Interviewer: The target is a ferrous iron transporter FeoA-like domain-containing protein from the Terrabacteria group: MQPLTKVMQGATCTVKWALGLPETVEKLHELKIEQGSKLQVVCKSSDYMIIGVGSKRYAVGNEIAGRIQV

The starting nanobody, numbered sequentially, is: EVQLLESGGGLVQPGGSLRLSCAASGFTFSSYAMSWVRQAPGKGPEWVSGINSKTNKKYYADSVQGRFTISRDNSKNTLYLQMNSLRAEDTAVYYCARGLTDGIIIFYFDDDFDSRGQGTLVTVSS

The two are predicted to dock like this:
């Protein structure tokens, strides 16, 4: 298992679980970022990353992305 | 209803400065992270900068780091973007965007743009 922040740019991974406050986890689920979801790491920067979920793209701060285990 | 109204765009010369404002209403502004997103003519949207509410942690795309400063005034429900050392490639329509909660910097790249107003046009040209 590794945090999403350790996944190489351009790679695809599958979400195992997310850690955090229930509100934060619930909001991630609304975006279809949940157990079994396939994510693409589109771009990585120093303190955020851009992820792909299907046709959608999200900028996610590394403090949130680091709590998503893949 | 969430409403976001961008202003402050205009025509400036390279090296110039502009300050954009975003007036927010219809939600508890202080409970949400906020972002700026821009779209250049003929291109897809590009996330530019984001800011948390409670921590005031600020995030910048590499293309604007060191030149742009995001800030917010929760008492006025207003988000700002100070743009310095402007370049021709900064030419775009600038939109403000609401995040999901404080602590999550998320925007959508397509028509689910939750925080879409009309935007404000910034043109950087000699």
């Amino acid at each position: 298992m590794q945090p999403l922040t350790k996944v190489m740019q351009g790679a695809t991974c599958t979400v195992k679980w997310a850690l955090g406050l229930p509100e934060t986890v619930e909001k991630l689920h609304e975006l279809k970022i949940e157990q079994g979801s396939k994510l693409q790491v589109v771009c990585k920067s120093s303190d955020y990353m851009i992820i792909g979920v299907g046709s959608k793209r999200y900028a996610v701060g590394n403090e949130i992305a680091g709590r998503i285990q893949v | 209803e969430v409403q976001l109204l961008e202003s402050g765009g205009g025509l400036v010369q390279p090296g110039g400065s502009l300050r954009l404002s975003c007036a927010a209403s219809g939600f508890t502004f202080s409970s949400y992270a906020m972002s700026w997103v821009r779209q250049a003519p003929g291109k897809g949207p590009e996330w530019v900068s984001g800011i948390n509410s409670k921590t005031n942690k600020k995030y910048y795309a590499d293309s604007v780091q060191g030149r742009f400063t995001i800030s917010r005034d929760n008492s006025k429900n207003t988000l700002y973007l100070q743009m310095n050392s402007l370049r021709a490639e900064d030419t775009a329509v600038y939109y403000c965007a609401r995040g999901l909660t404080d602590g999550i910097i998320i925007f959508y790249f397509d028509d689910d743009f939750d925080s879409r107003g009309q935007g404000t046009l910034v043109t950087v040209s000699s």

Designer: Every structure and outcome here is a computed prediction, with no experimental confirmation.

Interviewer: The binder's Phe109, in CDR3, rests against target Ile50 and Arg57. Is the Phe109→Trp design predicted to be a stronger binder?

Designer: No, it is expected to bind about as well as the starting design. Tryptophan keeps both contacts and reaches target Tyr58, but the larger ring seems to add little.

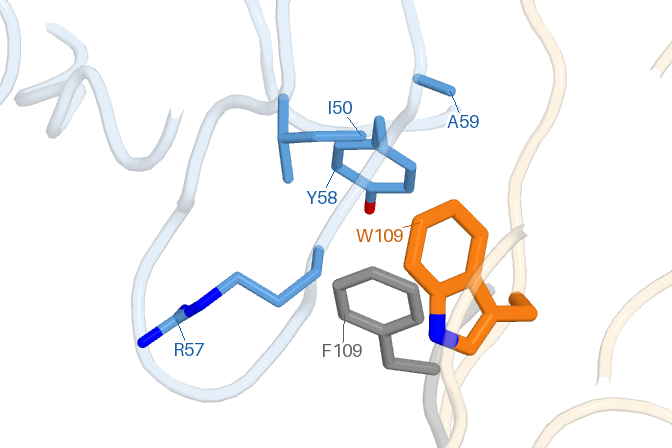
Phe109→Trp beside target Ile50, Arg57, Tyr58 and Ala59, with the old side chain gray, the new one orange and target residues blue. The close-ups each come from a single predicted structure, whose polar contacts are dashed; only those that persist from model to model count as bonds in the text.

Interviewer: At the same position, is Phe109→Tyr favourable or unfavourable for predicted binding?

Designer: Neither; it looks neutral. Tyrosine leans on target Lys56 in place of Ile50 and Arg57. Neighbouring contacts are both gained and lost, and may offset one another.

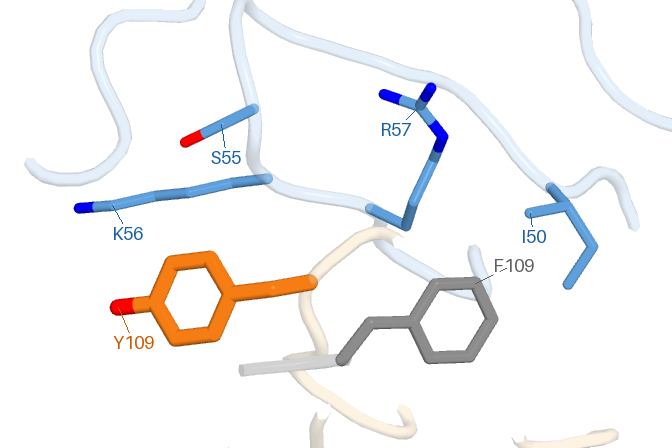
Phe109→Tyr with target Ile50, Ser55, Lys56 and Arg57.

Interviewer: The binder's Asp112 forms a salt bridge with target Lys56. Does Asp112→Trp reduce the modelled hold on the target?

Designer: Yes, the predicted hold is reduced. The variant has no reliable placement, so its contacts can't be read. Losing the charge pair or accommodating a bulky ring could be responsible. Asp112 stays.

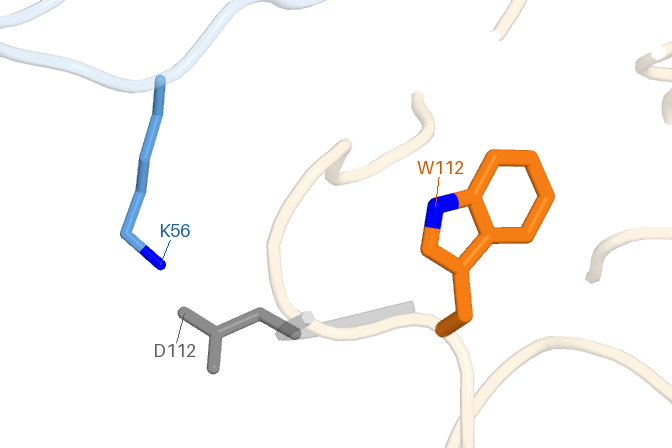
Asp112→Trp, laid onto the earlier design's pose, with target Lys56.

Interviewer: Phe109→Gly removes the binder's ring from target Ile50 and Arg57. Does that improve or worsen predicted binding?

Designer: Neither; it looks neutral. Glycine only grazes target Arg57, while the binder's Leu100 gains contact with target Thr24 and its Thr101 hydrogen-bonds to target Glu23. Perhaps these compensate, or the ring contributes little to begin with.

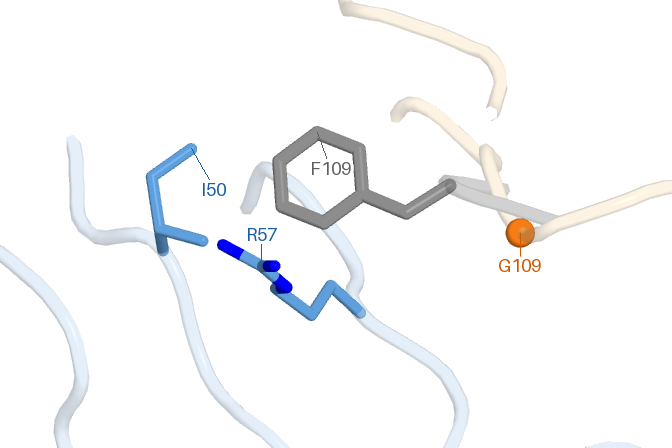
Phe109→Gly with target Ile50 and Arg57.

Interviewer: The binder's Ile104, in CDR3, touches the target's helical residues Thr24 and Ile64. What's the verdict on Ile104→Leu?

Designer: Neutral, with predicted binding essentially unchanged. Leucine merely brushes those residues and target Val60, Gly61 and Glu63, suggesting that a snug fit here isn't essential.

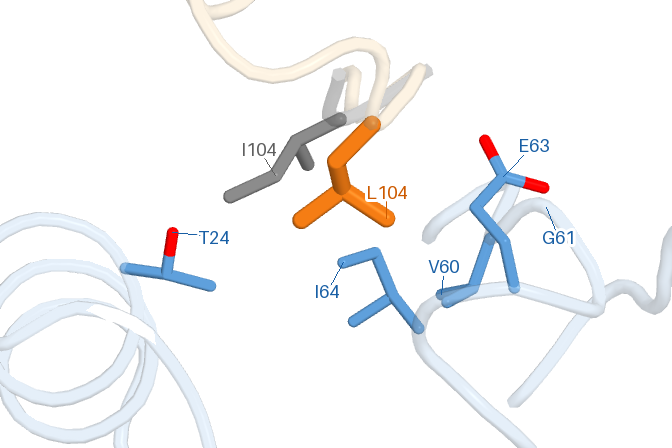
Ile104→Leu with target Thr24, Val60, Gly61, Glu63 and Ile64.

Interviewer: The binder's Thr101 just reaches target Lys27. Does Thr101→Val make it a weaker binder in the predictions?

Designer: No, computed binding is about the same. Valine is equally peripheral. The salt bridge from binder Asp112 to target Lys56 disappears without evident cost, so that bridge alone probably doesn't explain the Asp112→Trp result.

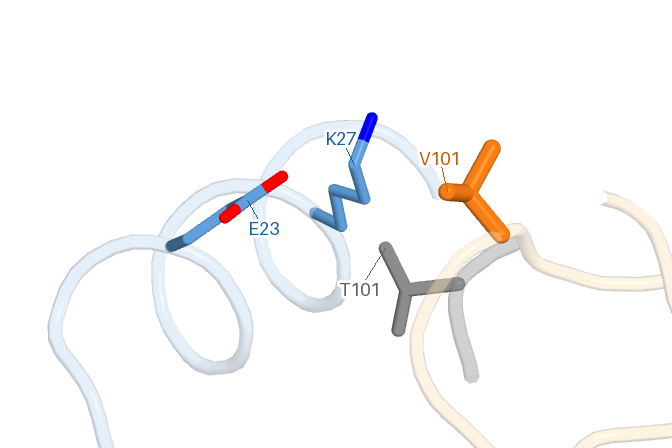
Thr101→Val with target Glu23 and Lys27.

Interviewer: The binder's Phe107 lies against Ala59 on a target strand. Is the Phe107→Trp design expected to bind more strongly?

Designer: No, it is predicted to bind about as well. Tryptophan covers the same alanine, so either aromatic side chain appears to serve.

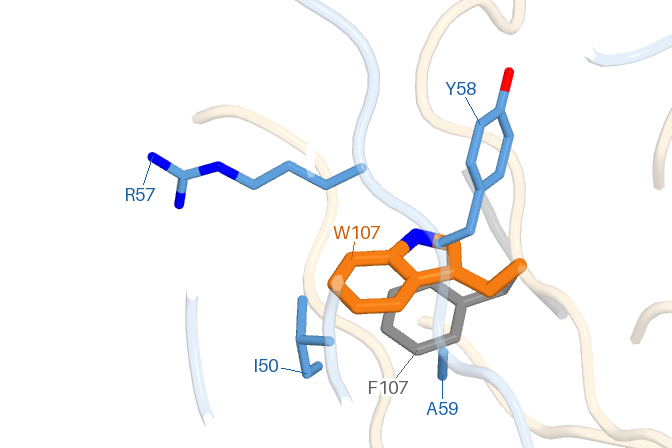
Phe107→Trp with target Ile50, Arg57, Tyr58 and Ala59.

Interviewer: The binder's Tyr108 sits against target Tyr58. Is Tyr108→Met favourable or unfavourable?

Designer: Neither; the prediction is neutral. Methionine retains that contact and adds target Leu31, which suggests that this position doesn't need an aromatic ring.

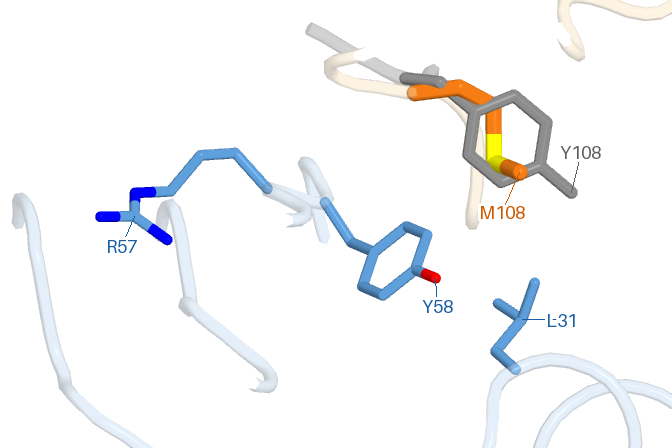
Tyr108→Met with target Leu31, Arg57 and Tyr58.

Interviewer: The binder's Leu100, early in CDR3, meets Lys27 and Leu31 on a target helix. Does Leu100→Gly loosen the predicted hold?

Designer: Yes, the modelled hold is weaker, and the binder's position becomes uncertain. Glycine removes a hydrophobic side chain and frees the backbone, either of which could unsettle the loop. The starting design remains the current lead.

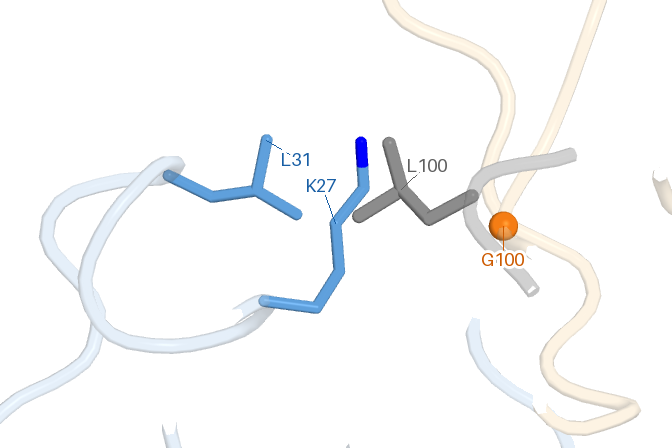
Leu100→Gly with target Lys27 and Leu31.

Interviewer: Back at the binder's Phe109, against target Ile50 and Arg57, does Phe109→Ile improve or worsen predicted binding?

Designer: It improves it greatly, and this design becomes the current lead. Isoleucine contacts target Ile50, Arg57, Tyr58 and Ala59, and its backbone hydrogen-bonds to that of Arg57. The binder's Asp110 also bonds to that arginine's backbone, binder Lys57 forms a salt bridge with target Glu63, and binder Ile104 reaches target Lys27.

Isoleucine branches at its beta carbon and favours an extended backbone, so it probably helps CDR3 pair with the target strand. That would fit the lack of gain from tryptophan, tyrosine and glycine, none of which has that branch.

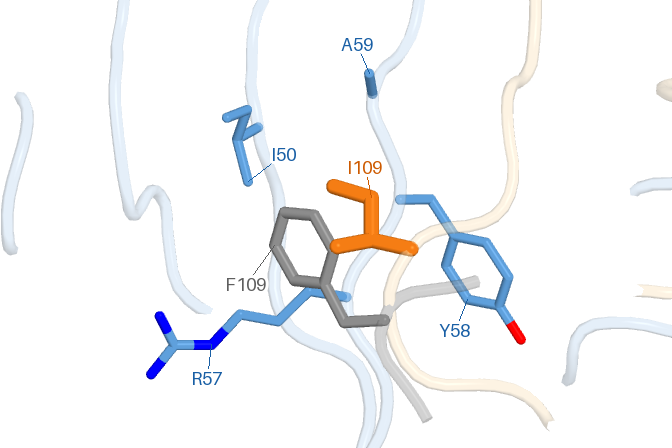
Phe109→Ile with target Ile50, Arg57, Tyr58 and Ala59.

Interviewer: The binder's Ile105 touches target Gly61 and Ile64, and shares a backbone hydrogen bond with the glycine. What's the verdict on Ile105→Pro?

Designer: Favourable: predicted binding improves, and Pro105 joins Ile109 in the current lead. Proline keeps those interactions, since its carbonyl can still accept a hydrogen bond, and adds contact with target Glu63. The binder's Lys57 switches its salt bridge from target Glu63 to Asp47. The proline ring may hold the loop in a shape that suits this surface.

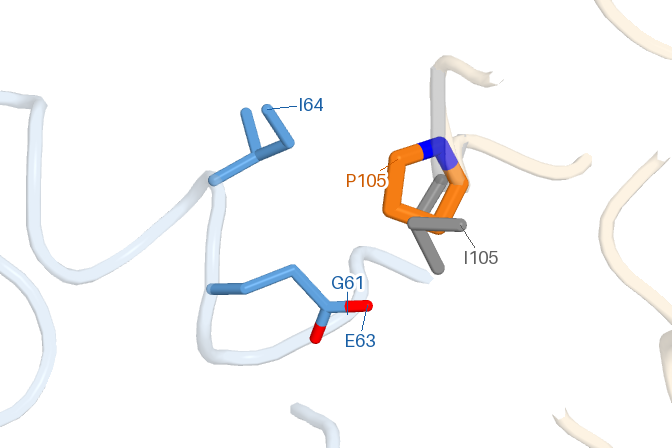
Ile105→Pro with target Gly61, Glu63 and Ile64.

Interviewer: The binder's Asp110 now lies against target Lys56 and Arg57, with a salt bridge to the arginine and a hydrogen bond to its backbone. Does Asp110→Asn weaken predicted binding?

Designer: Yes, it comes out weaker than the current lead. Asparagine still touches both residues and hydrogen-bonds to the backbone of target Ser55 and Arg57. However, the salt bridge is gone, as is a bond from the binder's Pro45 backbone to target Arg57. The negative charge probably matters beside this basic patch, and Asp110 stays.

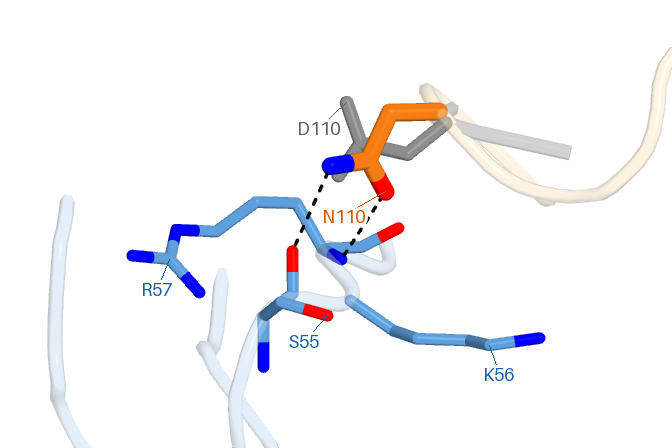
Asp110→Asn with target Ser55, Lys56 and Arg57.

Interviewer: In CDR2, the binder's Tyr59 rests on target Asp47 and Gly61 and hydrogen-bonds to Glu63. Is the Tyr59→Arg design predicted to be a stronger binder?

Designer: No, it is expected to be weaker. Arginine touches target Asp47, bonds to its backbone and forms a salt bridge with Glu63. It leaves target Gly61, though, and binder Tyr108 loses contact with target Leu31. Complementary charge apparently doesn't make up for the fit of the tyrosine ring.

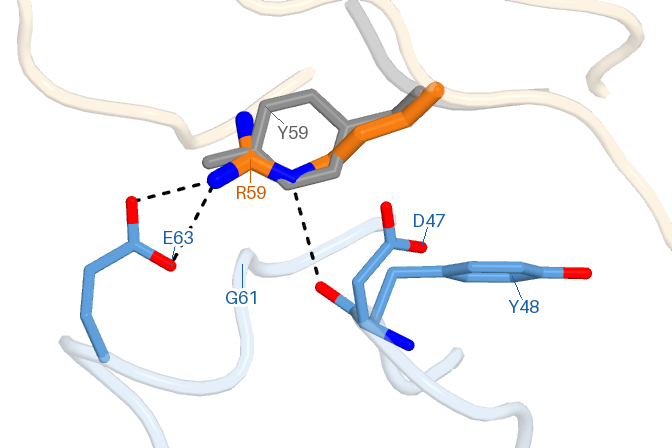
Tyr59→Arg with target Asp47, Tyr48, Gly61 and Glu63.

Interviewer: In the current lead, Phe107 both covers target Ala59 and pairs with its backbone. Is Phe107→Asn favourable or unfavourable?

Designer: Strongly unfavourable for predicted binding. No trustworthy arrangement of the complex emerges, so I can only infer that a small polar side chain is a poor replacement for the ring on this nonpolar spot.

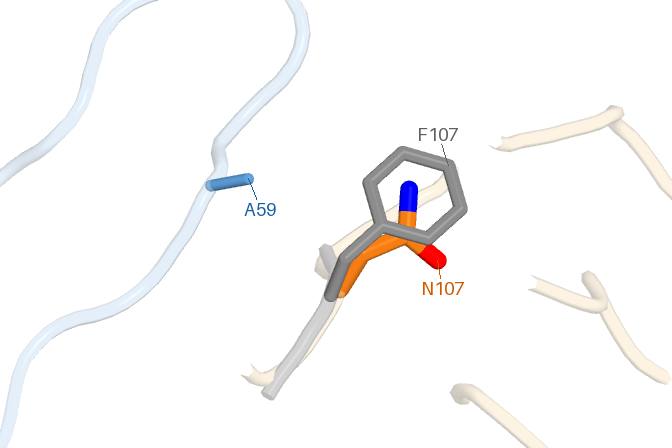
Phe107→Asn with target Ala59.

Interviewer: The binder's Tyr108 now touches target Leu31 as well as Tyr58. Does Tyr108→Pro reduce the modelled hold?

Designer: No, the predicted hold becomes firmer, and Pro108 enters the current lead alongside Pro105 and Ile109. Proline keeps only the contact with target Tyr58, so contacts don't explain the gain. It may restrain the backbone between the binder's strand-pairing residues 107 and 109, which the methionine tried in the starting design would not do.

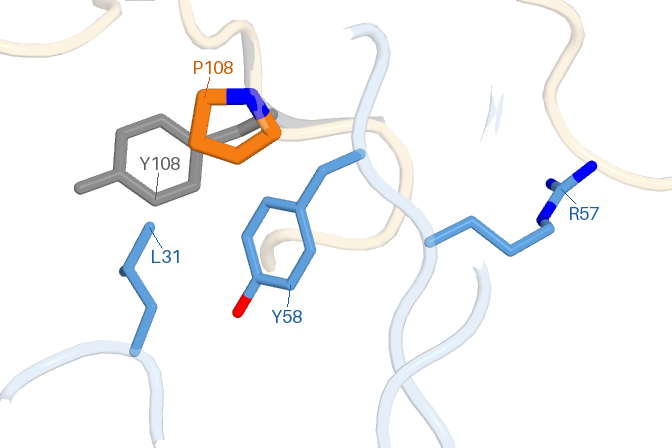
Tyr108→Pro with target Leu31, Arg57 and Tyr58.

Interviewer: The binder's Phe107 still lies on target Ala59 and bonds to its backbone. Does Phe107→Met make a weaker binder in the predictions?

Designer: Yes, computed binding is far weaker. Methionine preserves both interactions, and elsewhere the binder gains some packing while its Asp62 loses a backbone hydrogen bond with target Tyr58. Those changes don't clearly account for so large a drop. With tryptophan tolerated earlier and asparagine costly, the position seems to prefer a broad aromatic face.

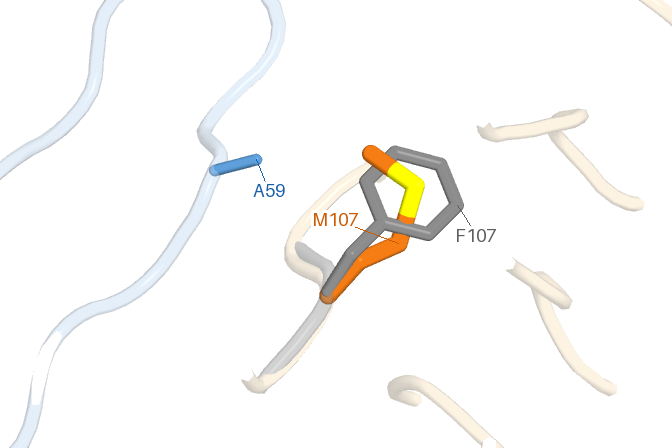
Phe107→Met with target Ala59.

Interviewer: The binder's Pro105 meets target Gly61, Glu63 and Ile64, with a backbone bond to Gly61. What's the verdict on Pro105→Ile, which restores the starting residue?

Designer: Unfavourable, with much weaker predicted binding, so Pro105 stays. Isoleucine keeps the bond and contact with target Gly61 but loses Glu63 and Ile64. Binder Ile106 picks up target Ile64, while the bond between binder Asp62 and target Tyr58 goes. This agrees with the earlier comparison and again suggests that proline sets the loop's shape.

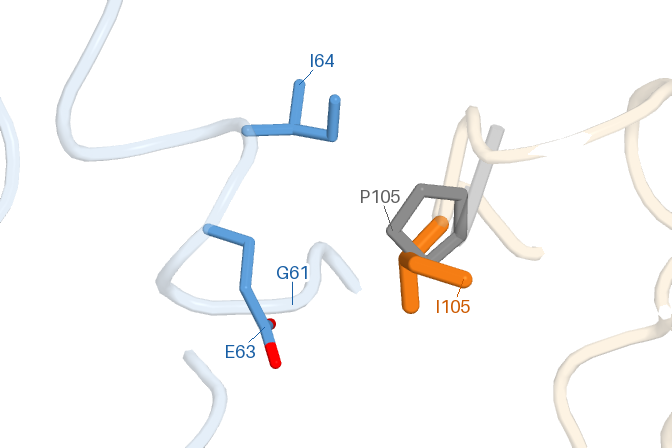
Pro105→Ile with target Gly61, Glu63 and Ile64.

Interviewer: The binder's Tyr59 still spans target Asp47 and Gly61 and bonds to Glu63. Is the Tyr59→Ser design expected to bind more strongly?

Designer: No, it is predicted to be far weaker than the current lead. Serine scarcely reaches target Asp47, and binder Asp62 again loses its bond with target Tyr58. Serine has a hydroxyl too, but it probably takes the ring to fill this space and carry that group to target Glu63.

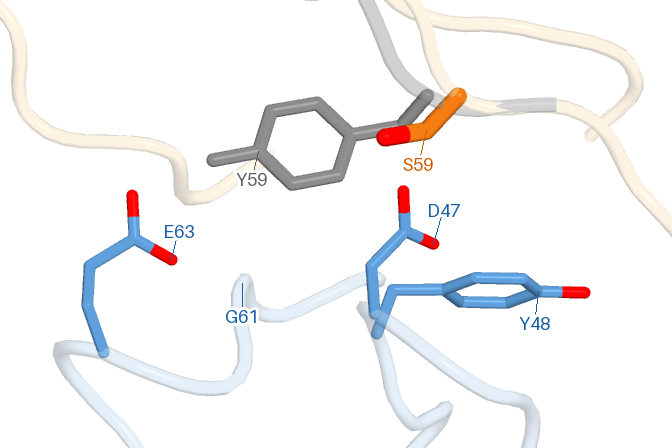
Tyr59→Ser with target Asp47, Tyr48, Gly61 and Glu63.

Interviewer: Which design ranks highest overall?

Designer: The one carrying Ile105→Pro + Tyr108→Pro + Phe109→Ile. It is predicted to bind far better than the starting design, and its interface is modelled with confidence. Its sequence is: EVQLLESGGGLVQPGGSLRLSCAASGFTFSSYAMSWVRQAPGKGPEWVSGINSKTNKKYYADSVQGRFTISRDNSKNTLYLQMNSLRAEDTAVYYCARGLTDGIPIFPIDDDFDSRGQGTLVTVSS

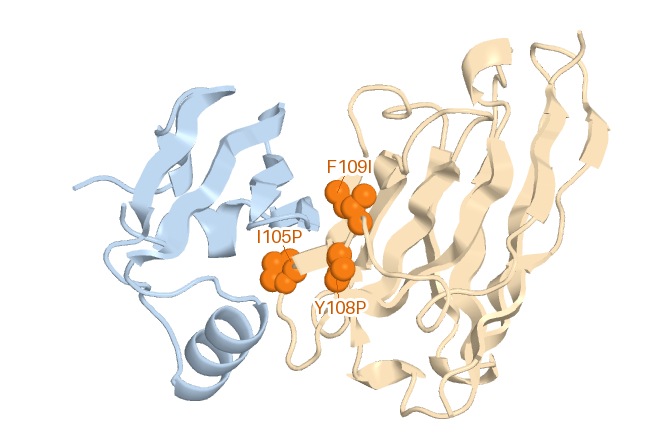
The whole final complex, with the target pale blue, the binder pale orange and side chains that differ from the start as orange spheres.

Interviewer: What does this target want from a binder?

Designer: The predictions favour a CDR3 that runs along the target strand, with binder positions 105, 107 and 109 making backbone hydrogen bonds to target Gly61, Ala59 and Arg57 respectively. The preferred residues are proline at 105 and 108, an aromatic at 107 and isoleucine at 109, probably as much for backbone shape as for packing.

Around that stretch, the binder's hydrophobic Leu100, Ile104 and Ile106 cover the target helix bearing Thr24, Lys27 and Leu31. The predictions favour a negative charge at binder position 110, beside target Lys56 and Arg57, and tyrosine at binder position 59, facing target Asp47, Gly61 and Glu63. Framework Trp47 and Asp62 also meet the target around its Tyr48, though no design tests them.

They disfavour stripping the binder's Leu100 to glycine, replacing the ring at 59 or 107 with a nonaromatic side chain, returning 105 to isoleucine, neutralising Asp110 or putting tryptophan at 112. Larger rings at 107 and 109 bring no predicted gain, and the conservative substitutions at 101 and 104 make little difference.